# Shaping a nanobody against a single-stranded DNA-binding protein

A tyrosine sits on a strand of our target, offering a binder both an aromatic ring to lean on and a backbone to hydrogen-bond with. Nearby, a helix presents a glutamate and a lysine side by side. The protein is a single-stranded DNA-binding protein from Bacteroidales, and the binder is a nanobody.

Target sequence: MPSINKVILLGHVGKEPDIRYVDQGVCVAQVRLATNEPGYTLANGTQVPERTEWHNVIFWRKLAETVEKYVHTGDAIYVEGKIQSRSYDDKQGITRYITEIWAEDLKLFSSKKDTAPTNG

Starting nanobody: QVQLQESGGGLVQPGGSLRLSCAASGFTSSIKSERWYRQAPGEEREFVAFIFVSDGDTNYADSVKGRFTISRDNGKNTLYLQMNSLKPEDTAVYFCVATAIGQKQSWGQGTQVTVSS

This is the structural model for those sequences.
């Protein structure tokens, strides 16, 4: 049975990436990425407001090192990857559920800083 | 675990210079990268400068490019931030951060830089 697990995101980074090194030097980066859906008006006059969706994007190895060096709060980035859902128990013993995007490709727009947001 | 201690902050006039230092101790050979952040009162923490330990490659926030230089003395396990042409908007607590293998990011306690006449 064939299947597809593919995510494509273009959005803005919400806070400084969380960077760590595991397994004798493998870089891992976590990015909170915001995507916006514009507001619109329905035919009956009802206004649907703009909506922001937040994504947990995980980068590995060379992609993570690129994030570590170049990606900061407010930057626009393009990401391709796949959805990974998991659970874990926190320090208080509470089970938490998390959906992550495991990145497979990254495009930066701000090679000259022209497209990066300046707020934040 | 890596431990960090900043120094070199102080009061300086606009246009002046300061050099911040960040001494690292502990498993310093495991450090892969280091950076500076700053935080002004009532504001969110802001990225300032970044360095890879292995090749010395760097990156800077646009607000400090050309004025600040990050560097590292590998023999002393000390990170530096040379800050030139200081402006009042550079006033903040400056933090050094190290990212080492197998550890959470280590943060110093911060050093205050105040730029005013």
């Amino acid at each position: 049975m064939p299947s597809i697990n593919k995510v494509i995101l273009l959005g803005h980074v919400g806070k400084e990436p969380d960077i760590r090194y595991v397994d004798q030097g493998v870089c891992v980066a976590q990015v909170r990425l915001a995507t916006n859906e514009p507001g619109y008006t329905l035919a009956n006059g009802t206004q649907v407001p703009e909506r922001t969706e937040w994504h947990n994007v995980i980068f590995w190895r060379k992609l993570a090192e690129t994030v570590e060096k170049y990606v900061h709060t407010g930057d626009a980035i393009y990401v391709e990857g796949k959805i990974q859902s998991r659970s874990y128990d926190d320090k208080q013993g509470i089970t938490r559920y998390i959906t992550e995007i495991w990145a497979e490709d990254l495009k930066l727009f701000s090679s000259k800083k022209d497209t990066a947001p300046t707020n934040g | 675990q890596v431990q960090l201690q900043e120094s070199g902050g102080g009061l300086v006039q606009p246009g002046g210079s300061l050099r911040l230092s960040c001494a690292a101790s502990g498993f310093t050979s495991s450090i892969k990268s280091e950076r500076w952040y700053r935080q002004a009162p009532g504001e969110e923490r802001e990225f300032v400068a970044f360095i890879f330990v292995s090749d010395g490659d760097t990156n800077y926030a646009d607000s400090v490019k050309g004025r600040f230089t990050i560097s590292r003395d590998n023999g002393k396990n000390t990170l530096y931030l040379q800050m030139n042409s200081l402006k009042p908007e550079d006033t903040a607590v400056y933090f050094c951060v190290a990212t080492a293998i197998g550890q959470k990011q280590s943060w110093g306690q911060g050093t205050q830089v105040t730029v005013s006449s």

Every structure and binding outcome here is a prediction, untested by experiment. Residues are numbered sequentially along each chain, with no antibody numbering scheme.

That tyrosine is the target's Y21, and the charged pair is its E68 and K69. Mutations always belong to the nanobody. Each trial is made from, and compared with, the best design so far, called the working design.

## Trial 1: S33->K + I101->L

Problem: S33 in CDR1 hydrogen-bonds to target E68, and I101 in CDR3 rests against target G25. Suppose S33->K + I101->L were introduced. What would happen to binding?

Solution: It is predicted to weaken sharply, and the variant has no reliable docked position. Lysine complements the glutamate's charge, but may be too long to replace a close serine contact. Leucine's different branching could also matter.

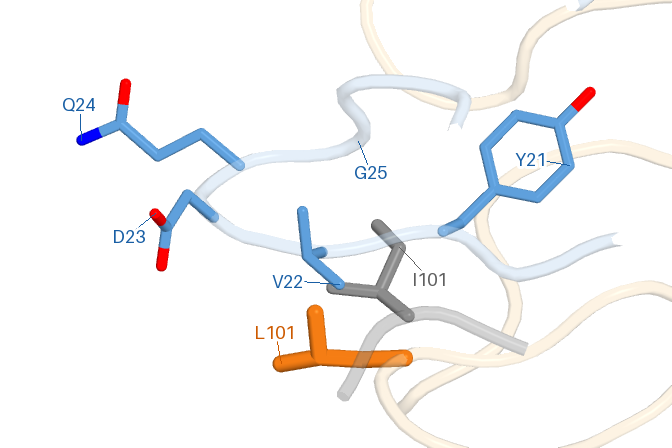
I101->L beside target Y21 through G25, with the old side chain gray, the new one orange and target residues blue. Throughout, dashed lines are the polar contacts of just the one model drawn; a bond that most other predictions lack is treated as absent in the text.

## Trial 2: S33->G + D57->L

Problem: S33 bonds to target E68, while D57 in CDR2 forms a salt bridge with target K69. What is the expected affinity change for S33->G + D57->L?

Solution: A large predicted decrease, with no convincing complex. Glycine has no hydroxyl and leucine no charge, so the nanobody probably loses its hold on both charged helix residues at once.

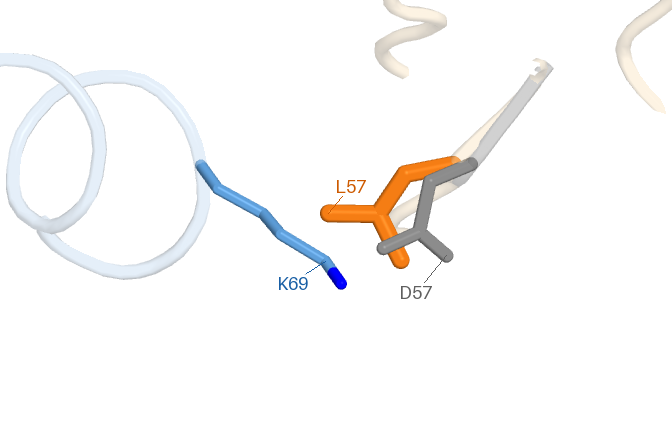
D57->L near target K69, with the variant laid onto the earlier design's pose.

## Trial 3: D57->E + I101->Y

Problem: D57 pairs with target K69, and I101 lies against target G25. Is D57->E + I101->Y expected to keep, gain or lose binding?

Solution: It is likely to lose a great deal, and its placement is uncertain. Glutamate keeps the charge but reaches farther, while tyrosine brings a bulky ring up to the target's backbone. Either could spoil the fit.

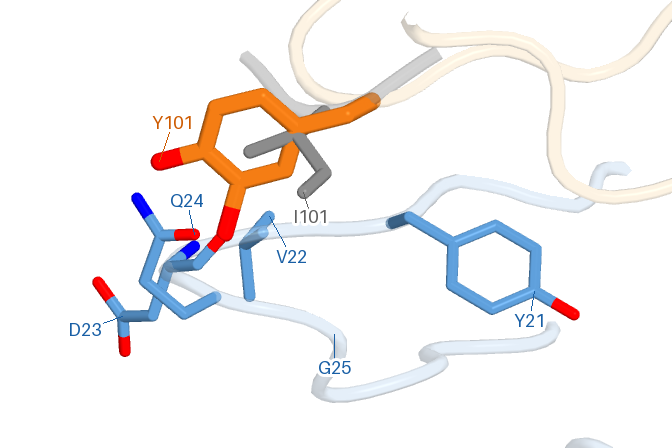
I101->Y beside target Y21 through G25.

## Trial 4: S33->F + F50->R

Problem: S33 bonds to target E68, and F50 in CDR2 lies across target E68 and K69. If we introduce S33->F + F50->R, should we expect improvement?

Solution: No, expect a steep decline, with no trustworthy binding mode. Phenylalanine cannot supply serine's hydrogen bond. Arginine trades a ring suited to the helix side chains' carbon stems for a charge that K69 may repel.

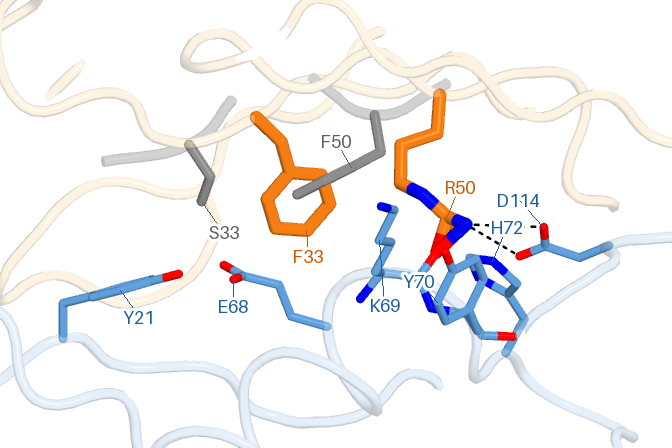
F50->R + S33->F among target Y21, E68, K69, Y70 and H72.

## Trial 5: T58->K + G102->N

Problem: T58 in CDR2 only grazes target K69, while G102 in CDR3 makes a backbone-to-backbone hydrogen bond with target Y21. Is predicted binding weaker or stronger with T58->K + G102->N?

Solution: Much weaker in the model, which cannot place the nanobody with confidence. The backbone bond may depend on glycine's small size and flexibility, and a new lysine near K69 could add repulsion.

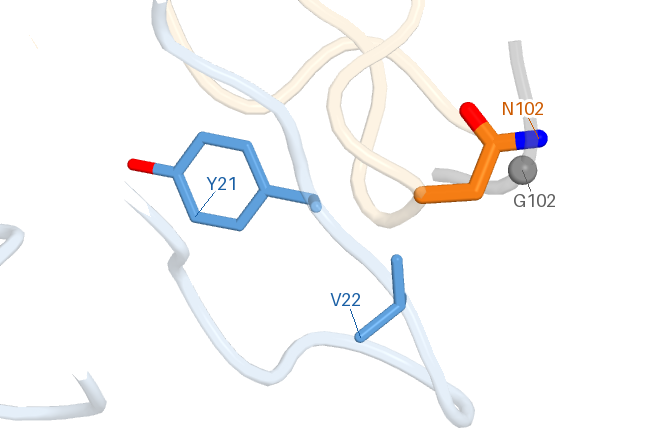
G102->N near target Y21 and V22, with the variant overlaid on the earlier pose.

## Trial 6: N59->P + I101->K

Problem: N59 in CDR2 hydrogen-bonds to the backbone of target K69 and nestles against K69 and Y70. I101 touches target G25. Does N59->P + I101->K improve predicted binding, or is it a liability?

Solution: It is a major predicted liability, leaving no dependable pose. Proline cannot donate a hydrogen bond and may distort the nanobody's strand. Lysine also puts a charge where a compact hydrophobic group sat.

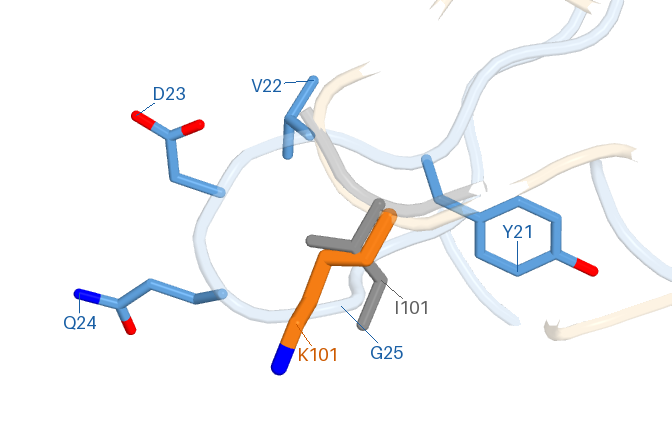
I101->K beside target Y21 through G25.

## Trial 7: K32->F + I101->L

Problem: K32 in CDR1 leans on target Y21, and I101 on target G25. Suppose we introduce K32->F + I101->L. What happens to binding?

Solution: It would probably weaken greatly, and no clear docking emerges. A rigid ring may fit against Y21 less readily than lysine's flexible chain. However, I101->L also appears in trial 1 and could contribute to both declines.

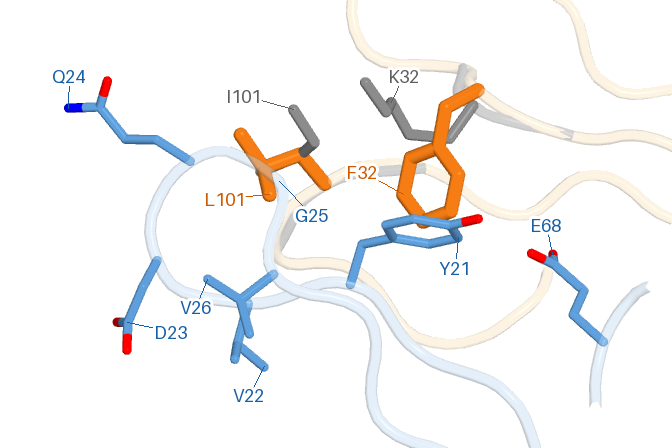
I101->L + K32->F near target Y21, G25 and E68, with the variant overlaid on the earlier pose.

## Trial 8: D57->W + G102->Y

Problem: D57 holds target K69 by charge, and G102 bonds to the backbone of target Y21. What affinity change is expected for D57->W + G102->Y?

Solution: A large computed decrease, with the arrangement of the complex unresolved. Tryptophan cannot form the salt bridge, and tyrosine may crowd the close approach of the two backbones.

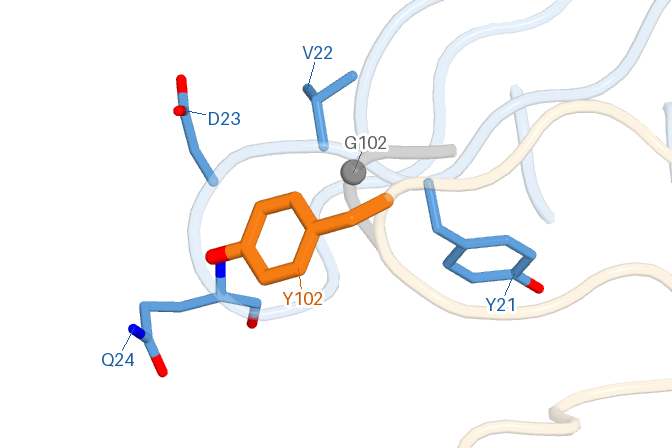
G102->Y beside target Y21 through Q24.

## Trial 9: A100->M + G102->M

Problem: A100 in CDR3 just brushes target Y21, and G102 bonds to that residue's backbone. Should A100->M + G102->M keep, gain or lose binding?

Solution: It is predicted to lose heavily, with no settled pose. This stretch of CDR3 may have little room for long side chains. Asparagine, tyrosine and methionine at 102 all accompany steep declines, though always with a second mutation.

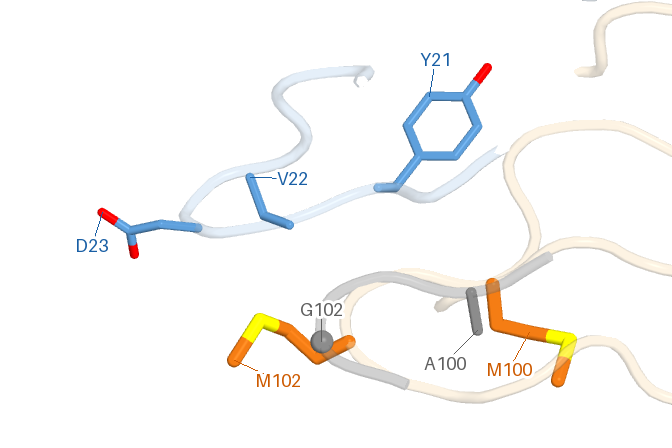
G102->M + A100->M near target Y21, V22 and D23.

## Trial 10: R35->K + I101->T

Problem: R35 in CDR1 forms a salt bridge with target E68, and I101 rests on target G25. Should we expect R35->K + I101->T to improve the binder?

Solution: Yes, improvement is expected, and this becomes the working design. K35 keeps the salt bridge and also lies against E68, while T101 contacts Y21 in place of G25. The nanobody's F52 leaves target E65 and K69 for Y21.

Lysine's slimmer tip may settle more easily beside E68, and threonine retains isoleucine's branching near the backbone. Neither mutation can take the credit alone.

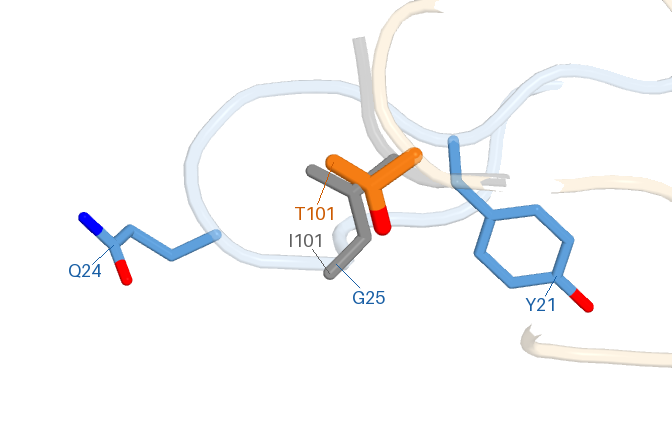
I101->T near target Y21, Q24 and G25.

## Trial 11: S33->V + N59->L

Problem: S33 bonds to target E68, and N59 to the backbone of target K69. Is the modelled binding weaker or stronger with S33->V + N59->L?

Solution: Far weaker by prediction, with no credible docking. Both replacements are fairly close in size to the originals but lack their polar groups, which suggests that shape alone is not enough along this helix.

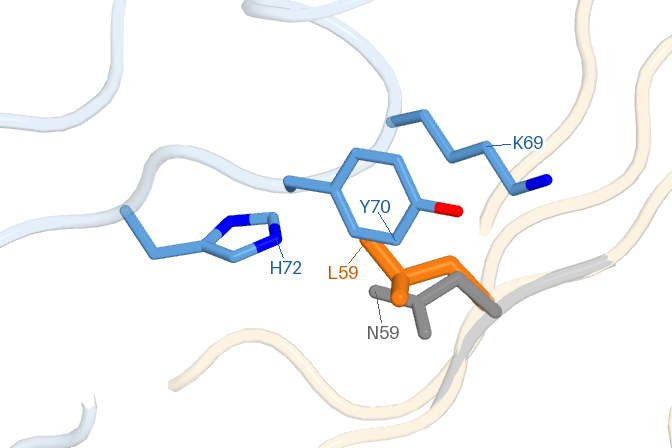
N59->L near target K69, Y70 and H72, with the variant overlaid on the earlier pose.

## Trial 12: K35->R + F52->D

Problem: K35 lies against target E68 and pairs with its charge. F52 in CDR2 now rests on target Y21. Is K35->R + F52->D a predicted improvement or a liability?

Solution: It is a severe predicted liability. R35 keeps the salt bridge and adds a hydrogen bond to E68's backbone, but D52 makes no lasting contact with the target. Since arginine docks in the starting design too, losing the ring at 52 is the likelier cause.

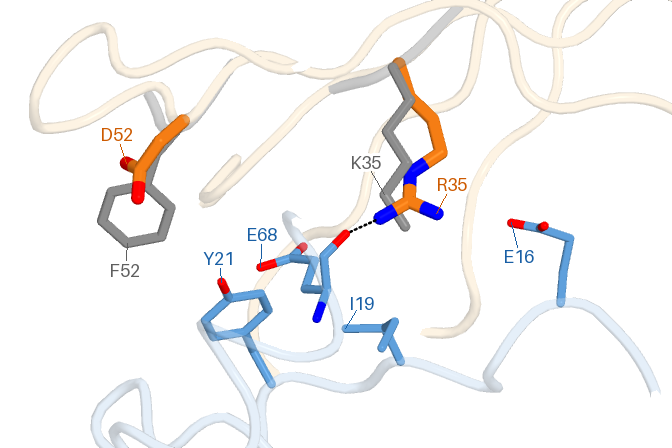
K35->R + F52->D among target E16, I19, Y21 and E68.

## Trial 13: S33->R + T58->R

Problem: S33 bonds to target E68, and T58 sits at the fringe of target K69. Suppose S33->R + T58->R were introduced. How would binding respond?

Solution: It would probably drop sharply, and the model finds no firm placement. As with lysine earlier, a positive charge at 58 may be unwelcome near K69. Larger and smaller replacements for S33 all appear in declining pairs, suggesting a need for its short reach and hydroxyl together.

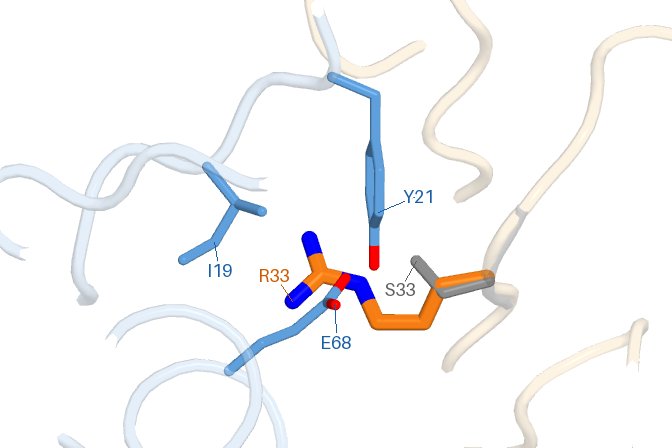
S33->R near target I19, Y21 and E68, with the variant overlaid on the earlier pose.

## Trial 14: K32->W + K35->W

Problem: K32 leans on target Y21, and K35 forms a salt bridge with target E68. What is the expected affinity change for K32->W + K35->W?

Solution: A large predicted decrease, with no believable bound arrangement. The charge partner for E68 is gone, and the bulky rings may crowd the CDR1 side of the interface.

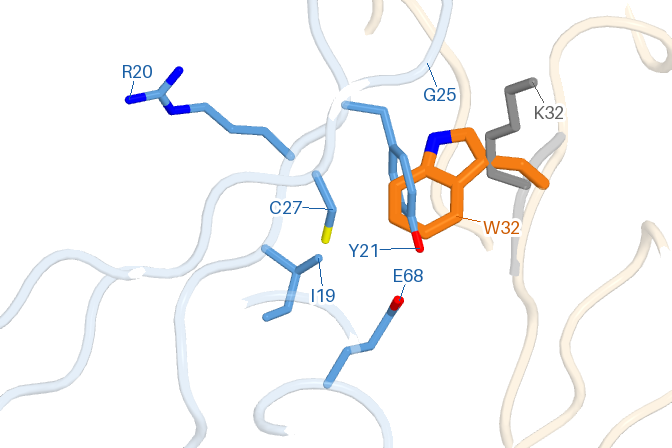
K32->W near target I19, Y21, G25 and E68, with the variant overlaid on the earlier pose.

## Trial 15: F50->Y + T101->I

Problem: F50 covers target E68 and K69, and T101 touches target Y21. Is F50->Y + T101->I expected to keep, gain or lose binding?

Solution: It is likely to gain binding, and it becomes the working design. Y50 covers the same helix residues, and the restored I101 returns to G25. Tyrosine's hydroxyl may suit these charged surroundings, but it shows no new hydrogen bond, so the contacts do not clearly explain the gain. Either mutation could be responsible.

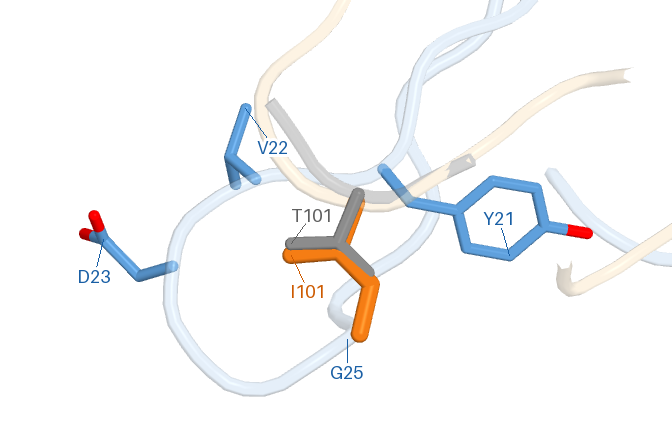
T101->I near target Y21, V22, D23 and G25.

## Trial 16: Y50->P + T99->I

Problem: Y50 lies across target E68 and K69, and T99 in CDR3 sits against target I19 and Y21. Should we expect improvement from Y50->P + T99->I?

Solution: No, expect a decline, so the working design stands. I99 keeps threonine's partners, but P50 has no sustained contact with the target. The nanobody's F52 leaves Y21 for E68 and K69, perhaps partly filling the gap. Losing the ring at 50 is the more plausible cause.

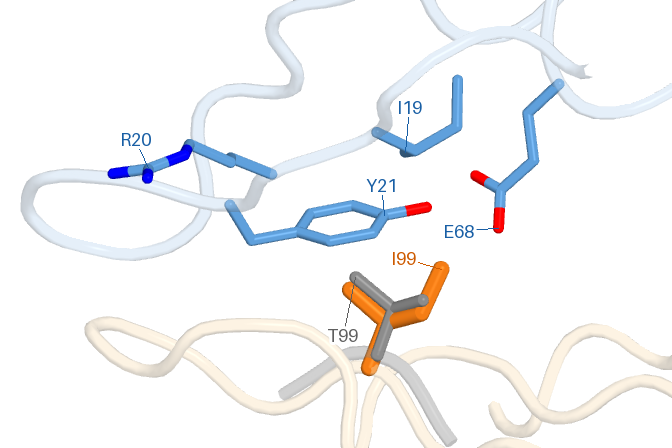
T99->I near target I19, R20, Y21 and E68.

## The resulting design

The best design comes from trial 15 and differs from the start by R35->K + F50->Y. Its predicted binding is far better than the starting nanobody's, although the interface is modelled with only moderate confidence.

Final nanobody: QVQLQESGGGLVQPGGSLRLSCAASGFTSSIKSEKWYRQAPGEEREFVAYIFVSDGDTNYADSVKGRFTISRDNGKNTLYLQMNSLKPEDTAVYFCVATAIGQKQSWGQGTQVTVSS

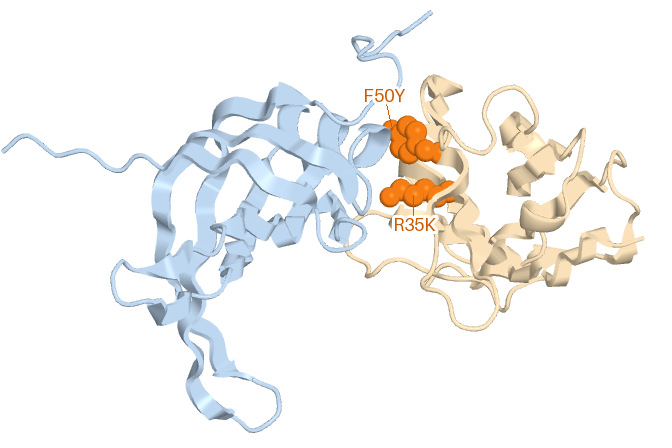
The whole final complex, with the target pale blue, the nanobody pale orange and side chains that differ from the start as orange spheres.

## What this target wants

Along the target's helix, the predictions favor precise polar partners: a small hydroxyl at nanobody position 33 for E68, aspartate at 57 for K69, and asparagine at 59 for K69's backbone. They also favor an aromatic ring at 50 and lysine at 35. That lysine still lies against E68 in the final model, though the salt bridge seen earlier is not evident there.

Around target Y21, they favor flexible K32, aromatic F52, compact T99 and a glycine at 102 for the backbone bond. Isoleucine or threonine, both branched near the backbone, suits 101. Framework residues Y37 and F47, never varied, complete the interface against target E16 and H72.

The predictions argue against adding bulk at 32, 33, 100 or 102, placing positive charge at 58, removing polar groups from 33, 57 or 59, and giving up the rings at 50 or 52. Because every mutation comes in a pair, these preferences remain inferences.